Editing a minibinder against Spore-associated protein A

The starting design is a 64-residue minibinder with no settled position on its target, Spore-associated protein A from Actinomycetes. All structures and binding outcomes here are computed, not measured.

The target sequence is: MLAATTVTALAAGAGTSVAAPAGPTAAYNHECGAGYAQVNQVPIPGRGAVFLTYNAATGKNCVVTKRNTSTGARLWVGSWIQRDKDVKSKQEQYGLFTSYAGPVYLDAKGKCVDWGGEIDGYVVARYKTNCGAFAPAATGRQAH

The starting binder, our first lead, is: MSFKEKFKEFLKEFTGWDPKVVKPVQLDGGSASFIADTNKGRVYAEVSEDNEVFMRLERKKKKR

Predicted starting complex, target first:
């Protein structure tokens, strides 16, 4: 499925052209598989976003980096995650992709994570986030 | 430890690049912007106190 289809559903009464002409904004769409719910994200302005997800049954996080489009030339895209300050736990995937990099998985139950991604030389990262045992986006709570 | 030294370590960790030259650091309201010329390309970076990093990596092309 092309990532652009969700943006076209927002047209009201005028057809499909009311969607953002600069292209759709990437959204998490179950790339991490069953049981993973989005708990955080960081935009890569104009290009895509990095999504952090969590599976409460297994205690694992998962990261994907999605481009705003999925039909163009392949670009260098990457996703990574590690337990905070634990470089040896790092999981990552980089390559030439049309749509997204990842999923990359990490057992991080009860631990803060460092995570991020890249699209075509544009890098974003967040450090020491999502530190609680119950830190899914739906609850909005972080244990400390 | 200086902000410049922390950035050099950070850059090595994430890119594996050797930051031989780091151009002047601009500090503006709790964040820093810098330009680093490395053997692999040029980096433009903004690093904030709240653990947020944005970088643009201009990788050198092998052709010339």
């Amino acid at each position: 499925m092309l990532a652009a289809t969700t943006v076209t559903a927002l047209a009201a009464g005028a057809g499909t052209s009311v969607a953002a002409p600069a292209g759709p904004t990437a959204a998490y769409n179950h790339e991490c598989g069953a049981g993973y719910a989005q708990v955080n994200q960081v935009p890569i302005p104009g290009r895509g976003a990095v999504f952090l997800t969590y599976n409460a049954a297994t205690g694992k996080n998962c990261v994907v980096t999605k481009r705003n489009t999925s039909t163009g030339a392949r670009l260098w895209v990457g996703s990574w995650i590690q337990r905070d300050k634990d470089v040896k736990s790092k999981q990552e995937q980089y390559g030439l992709f049309t749509s997204y990099a990842g999923p990359v998985y990490l057992d991080a139950k009860g631990k803060c994570v460092d995570w991020g991604g890249e699209i075509d030389g544009y890098v974003v990262a967040r450090y020491k986030t999502n530190c609680g045992a119950f830190a899914p986006a739906a609850t909005g709570r972080q244990a400390h | 430890m200086s902000f410049k030294e922390k950035f050099k370590e950070f850059l090595k960790e994430f890119t594996g690049w050797d930051p031989k030259v780091v151009k002047p650091v601009q500090l503006d309201g709790g964040s820093a912007s810098f330009i680093a010329d490395t053997n692999k390309g040029r980096v433009y970076a903004e690093v904030s106190e709240d653990n947020e990093v944005f970088m643009r990596l201009e990788r050198k092309k092998k052709k010339r």

The first round changes the binder's fourth strand, with E to F at position 52 and F to H at position 54. Neither original residue has a reliable contact. How does this affect recognition of the target? Predicted recognition suffers. The variant has no settled position either, so contacts cannot explain the loss.

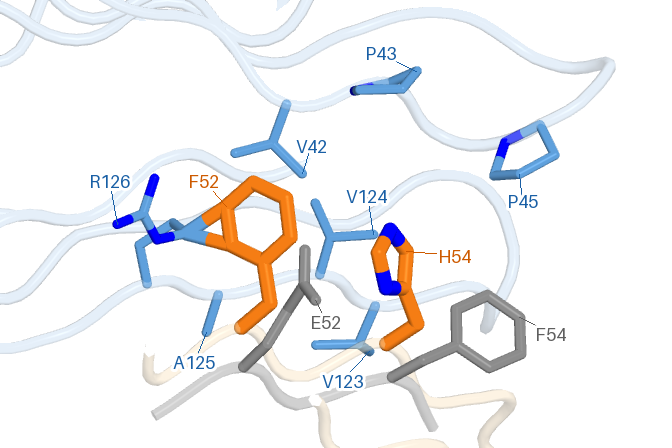
E to F at position 52 and F to H at position 54 near target P45, V124 and R126, with old side chains gray, new ones orange and target residues blue. The close-ups each come from a single predicted structure, whose polar contacts are dashed; the text goes by what most predictions agree on, which may be fewer bonds.

Next come F to R at position 10, in the first helix, and E to I at position 46, in the third strand, again with no established contacts. Does this variant hold on more tightly? The prediction says yes, and it becomes the current lead. Binder R10 rests against target Y127, while I46 makes no lasting contact. The fourth strand pairs with a target strand through backbone hydrogen bonds. Arginine lying against an aromatic ring may help anchor the helix, but neither edit is tested alone.

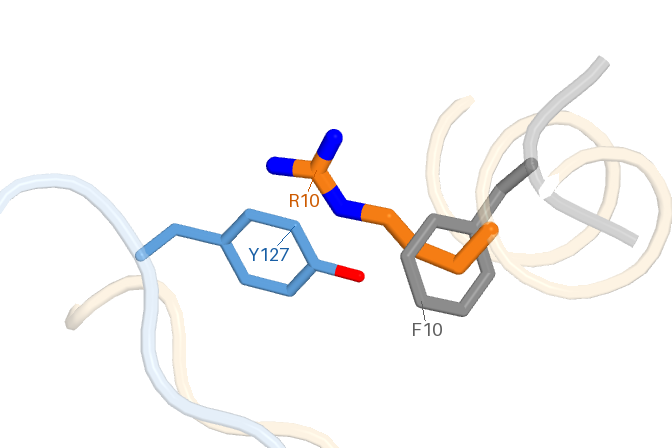
F to R at position 10, beside target Y127.

Binder R10 touches target Y127, and binder M55 meets target V123 through packing and a backbone hydrogen bond. Do R to Y at position 10 and M to I at position 55 give better affinity than the current lead has? No, predicted affinity is far poorer, and the binder's placement becomes uncertain. Isoleucine branches close to the backbone and may fit less easily than methionine, though either edit could be responsible.

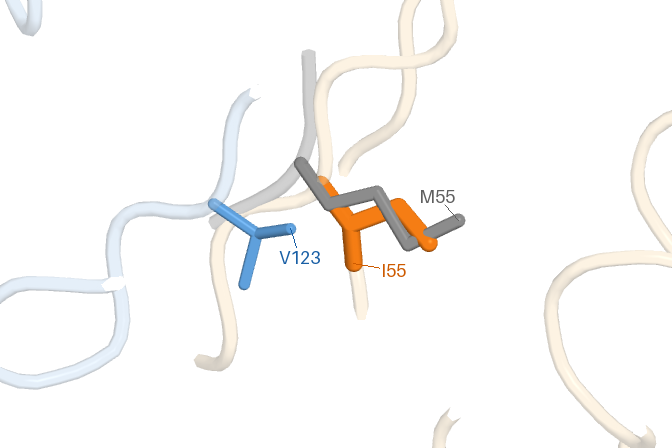
M to I at position 55 near target V123, overlaid on the earlier design's pose.

Binder F54 lies against target Y122 and V124. Is F to R at position 54 deleterious when joined by R to G at position 10, the partner of target Y127? Yes, severely so in the prediction. No clear binding position remains, perhaps because one edit puts a charge on a largely nonpolar patch and the other removes a contacting side chain.

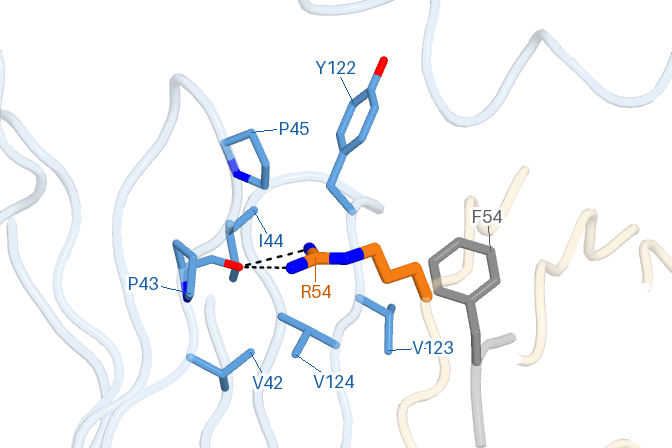
F to R at position 54, with target P45, Y122 and V124.

The next round pairs R to N at position 10 with L to F at position 57. Binder R10 meets target Y127, while binder L57 touches target G121 and V123 and shares a backbone hydrogen bond with that glycine. Is the variant better, worse or the same? Predicted binding is far worse, with no dependable placement. Asparagine may be too short, or phenylalanine too bulky.

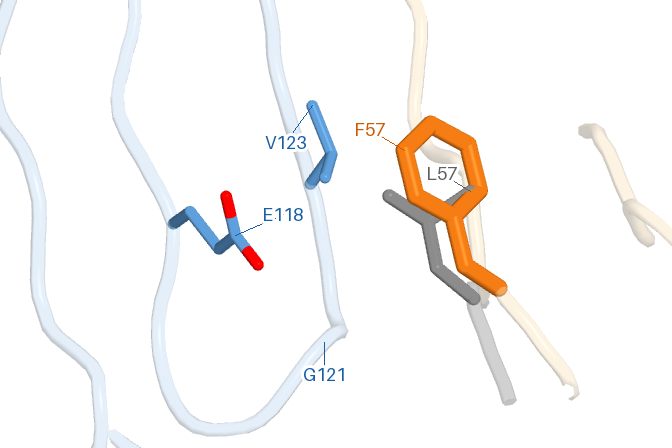
L to F at position 57, with target E118, G121 and V123.

What happens to recognition with R to E at position 10 and M to A at position 55, which replace the side chains touching target Y127 and V123? Modelled recognition suffers badly, and the interface is no longer well defined. Reversing the helix residue's charge could be costly, as could trimming methionine to a methyl group.

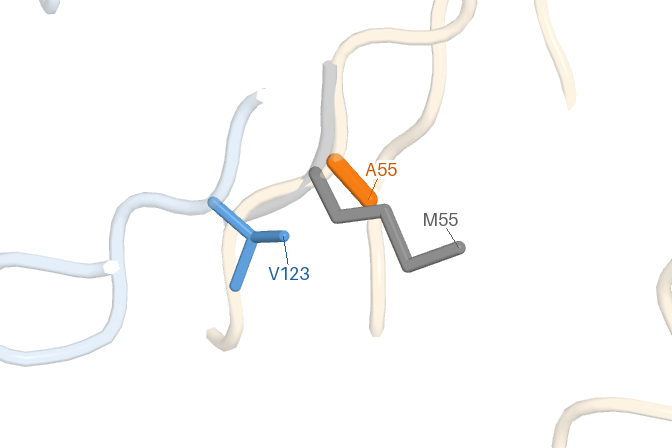
M to A at position 55 near target V123, overlaid on the earlier design's pose.

R to V at position 10 and L to Y at position 57 replace the binder's contact with target Y127 and its packing against target G121 and V123. Does the grip tighten? Seemingly not; the predicted grip loosens, and the variant finds no definite seat. Valine lacks arginine's reach, and tyrosine, like phenylalanine, may not fit leucine's space.

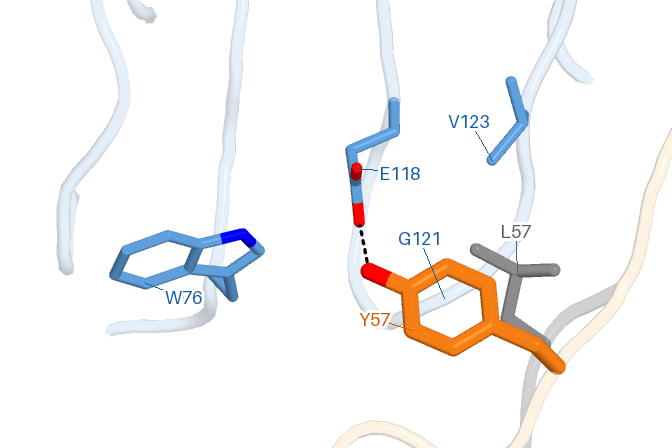
L to Y at position 57, with target W76, E118, G121 and V123.

Binder M55 and L57 form backbone hydrogen bonds with target V123 and G121, respectively. Do M to V at position 55 and L to N at position 57 improve affinity? No, computed affinity is much poorer, and the docking is unresolved. Both replacements can still form backbone bonds, which suggests the pairing also depends on nonpolar side chains of suitable shape.

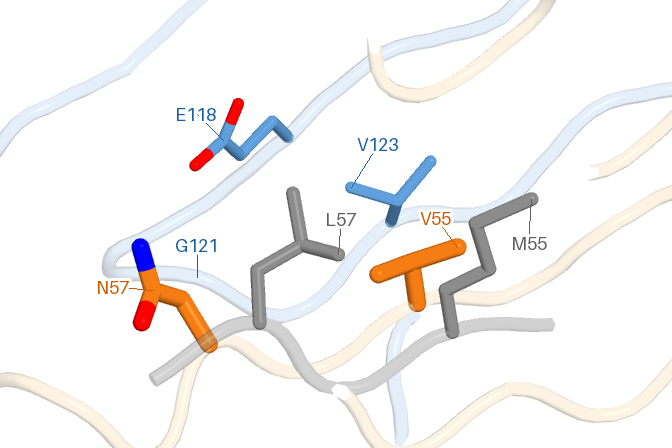
M to V at position 55 and L to N at position 57 near target E118, G121 and V123, overlaid on the earlier design's pose.

Binder E52 lies against target R126 and forms a salt bridge with it. Is E to L at position 52 deleterious on its own? Yes, it is predicted to be, and the binder loses its clear placement. A greasy side chain may be a poor neighbor for the target's charged arginine.

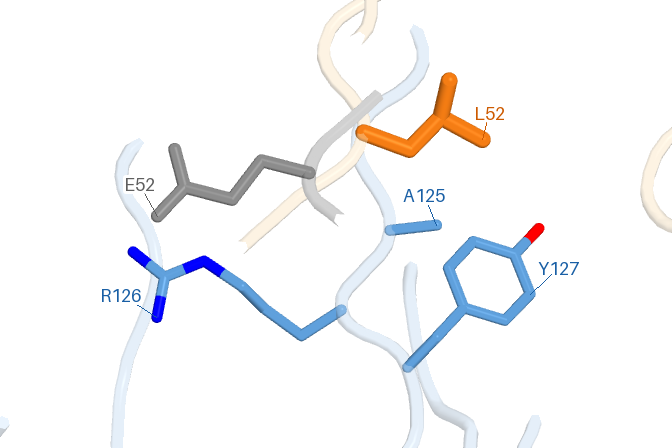
E to L at position 52, with target A125, R126 and Y127.

M to L at position 55 is a conservative edit to the residue paired with target V123. Is binding better, worse or the same? Far worse, by prediction, with no reliable arrangement of the two chains. This edit stands alone and keeps the position hydrophobic, so methionine's unbranched, flexible shape probably matters.

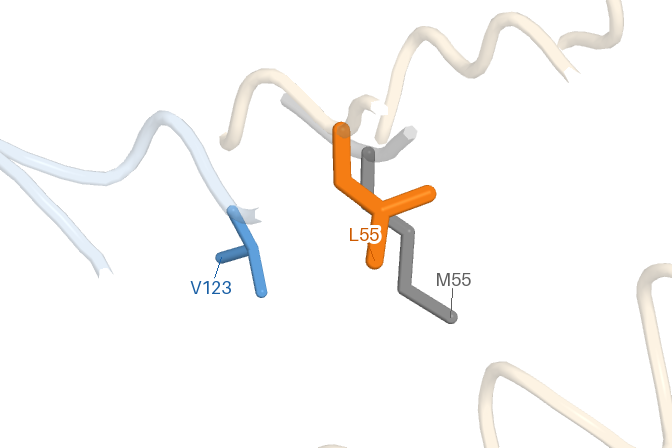
M to L at position 55, beside target V123.

How does recognition respond to E to G at position 52, which removes the side chain bridging to target R126? Predicted recognition improves, and this becomes the current lead. Binder G52 only brushes target A125 and R126, so the salt bridge appears dispensable. Since leucine fares worse here, the benefit may come from glycine's small size or backbone freedom; the contacts alone do not explain it.

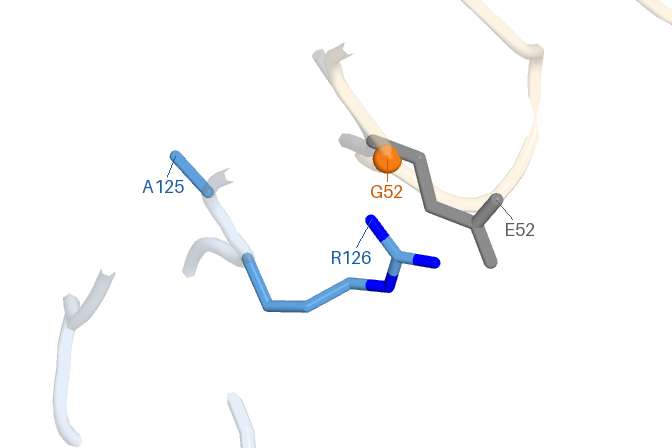
E to G at position 52, with target A125 and R126.

In the binder's helix, F14 touches target W80 and V123. On its strand, R56 rests on target Y122 and hydrogen-bonds to the backbone of target D120. Do F to L at position 14 and R to K at position 56 tighten the hold? Yes, the modelled hold is far tighter, and both edits enter the current lead. L14 meets target W80 and A125, while K56 keeps target Y122 but loses the hydrogen bond. The smaller leucine may seat the helix more comfortably, although the credit cannot be divided.

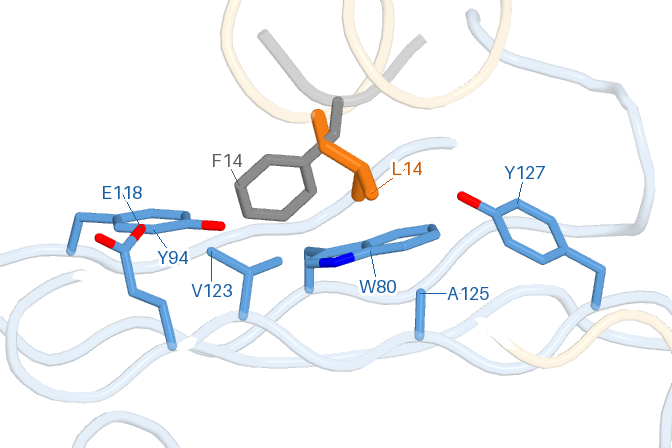
F to L at position 14, with target W80, V123 and A125.

Binder N51 sits against target Y127, and their backbones share a hydrogen bond. Does N to G at position 51 give better affinity? No, predicted affinity is about equal, so the current lead stays. G51 just grazes target Y127, while binder V53 gains packing with target A125 and binder F54 with target V124. The gains may offset the loss.

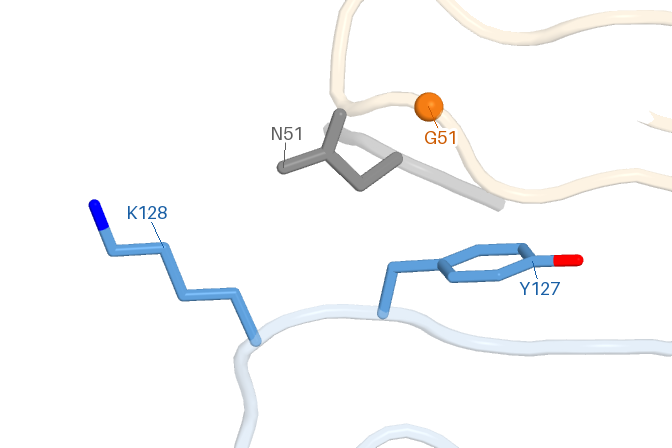
N to G at position 51, with target Y127 and K128.

Are M to F at position 55 and K to V at position 56 deleterious, given that the methionine pairs with the backbone of target V123 and the lysine leans on target Y122? Yes, strongly, according to the prediction. The binder has no trustworthy placement. This fits the other losses on replacing M55, though shortening K56 may contribute.

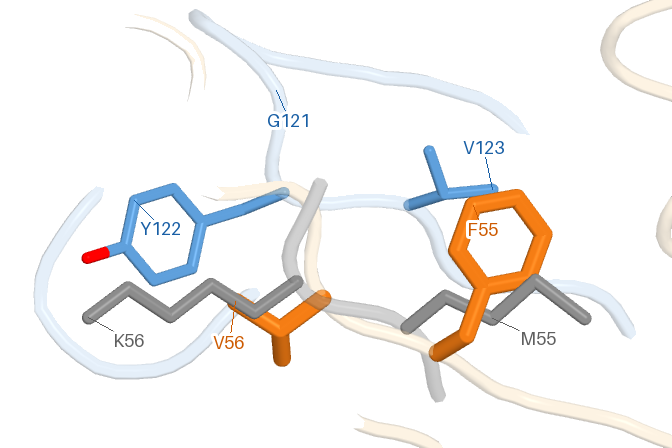
M to F at position 55 and K to V at position 56 near target G121, Y122 and V123, overlaid on the earlier design's pose.

Now Y to F at position 44 accompanies N to G at position 51. Binder Y44, in the third strand, has no persistent target contact, while N51 pairs with target Y127. Is this better, worse or the same? Predicted binding is better, and both edits join the current lead. F44 also makes no lasting contact, G51 skims target Y127, and binder V53 gains packing against target A125. Because the glycine alone is neutral, F44 seems to make the difference in this pairing, possibly through the binder's own fold.

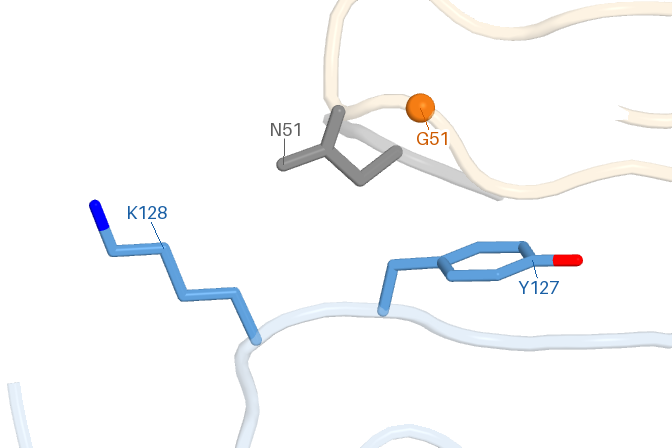
N to G at position 51, beside target Y127 and K128.

Binder L14 touches target W80 and A125, and binder L57 touches target G121 and V123. What do L to F at position 14 and L to V at position 57 do to recognition? Computed recognition suffers greatly. F14 touches target W80, V123 and A125, while V57 keeps the backbone bond to target G121 but loses the packing. Valine may be too short, and phenylalanine may crowd the helix despite touching more of the target.

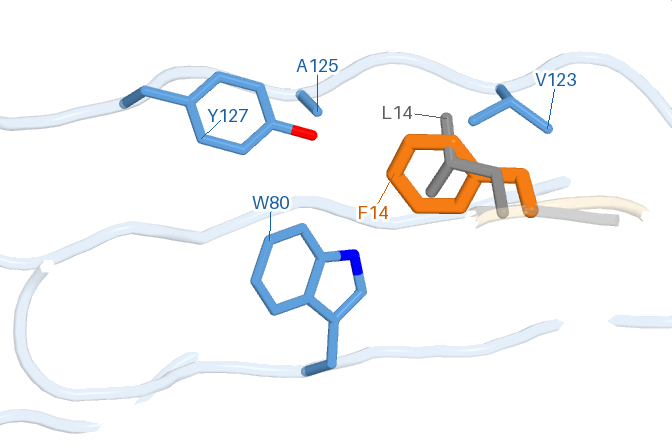
L to F at position 14 near target W80, V123 and A125, with the old binder overlaid on the new pose.

The best design overall carries R10, L14, F44, I46, G51, G52 and K56 as its edits. It has a confidently modelled interface and is predicted to bind far better than the start.

Its sequence is: MSFKEKFKERLKELTGWDPKVVKPVQLDGGSASFIADTNKGRVFAIVSEDGGVFMKLERKKKKR

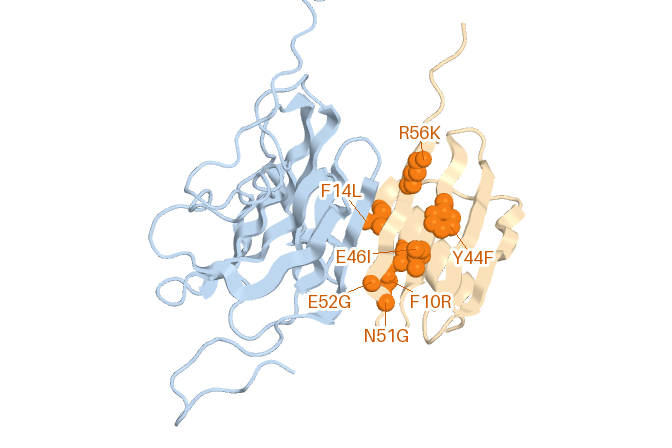
The whole final complex, with the target pale blue, the binder pale orange and side chains that differ from the start as orange spheres.

The predictions favor a binder that pairs a strand with the target's own, with backbone hydrogen bonds from binder V53, M55 and L57 to target A125, V123 and G121. Along that strand they favor flexible methionine at 55, leucine at 57 and an aromatic ring at 54 against target P45 and Y122. Binder K56 lays a long side chain on target Y122, and binder R59, never edited, forms a salt bridge with target E118. From the helix, the favored contacts are arginine at 10 against target Y127 and medium-sized, nonpolar leucine at 14 against target W80 and A125. Glycine is preferred at binder position 52 and tolerated at 51.

The clearest things to avoid are leucine at 52 and even a close substitute for methionine at 55. The predictions also disfavor replacing R10, putting a charge at 54, or using aromatic or shorter side chains at 57, though those lessons rest on paired edits.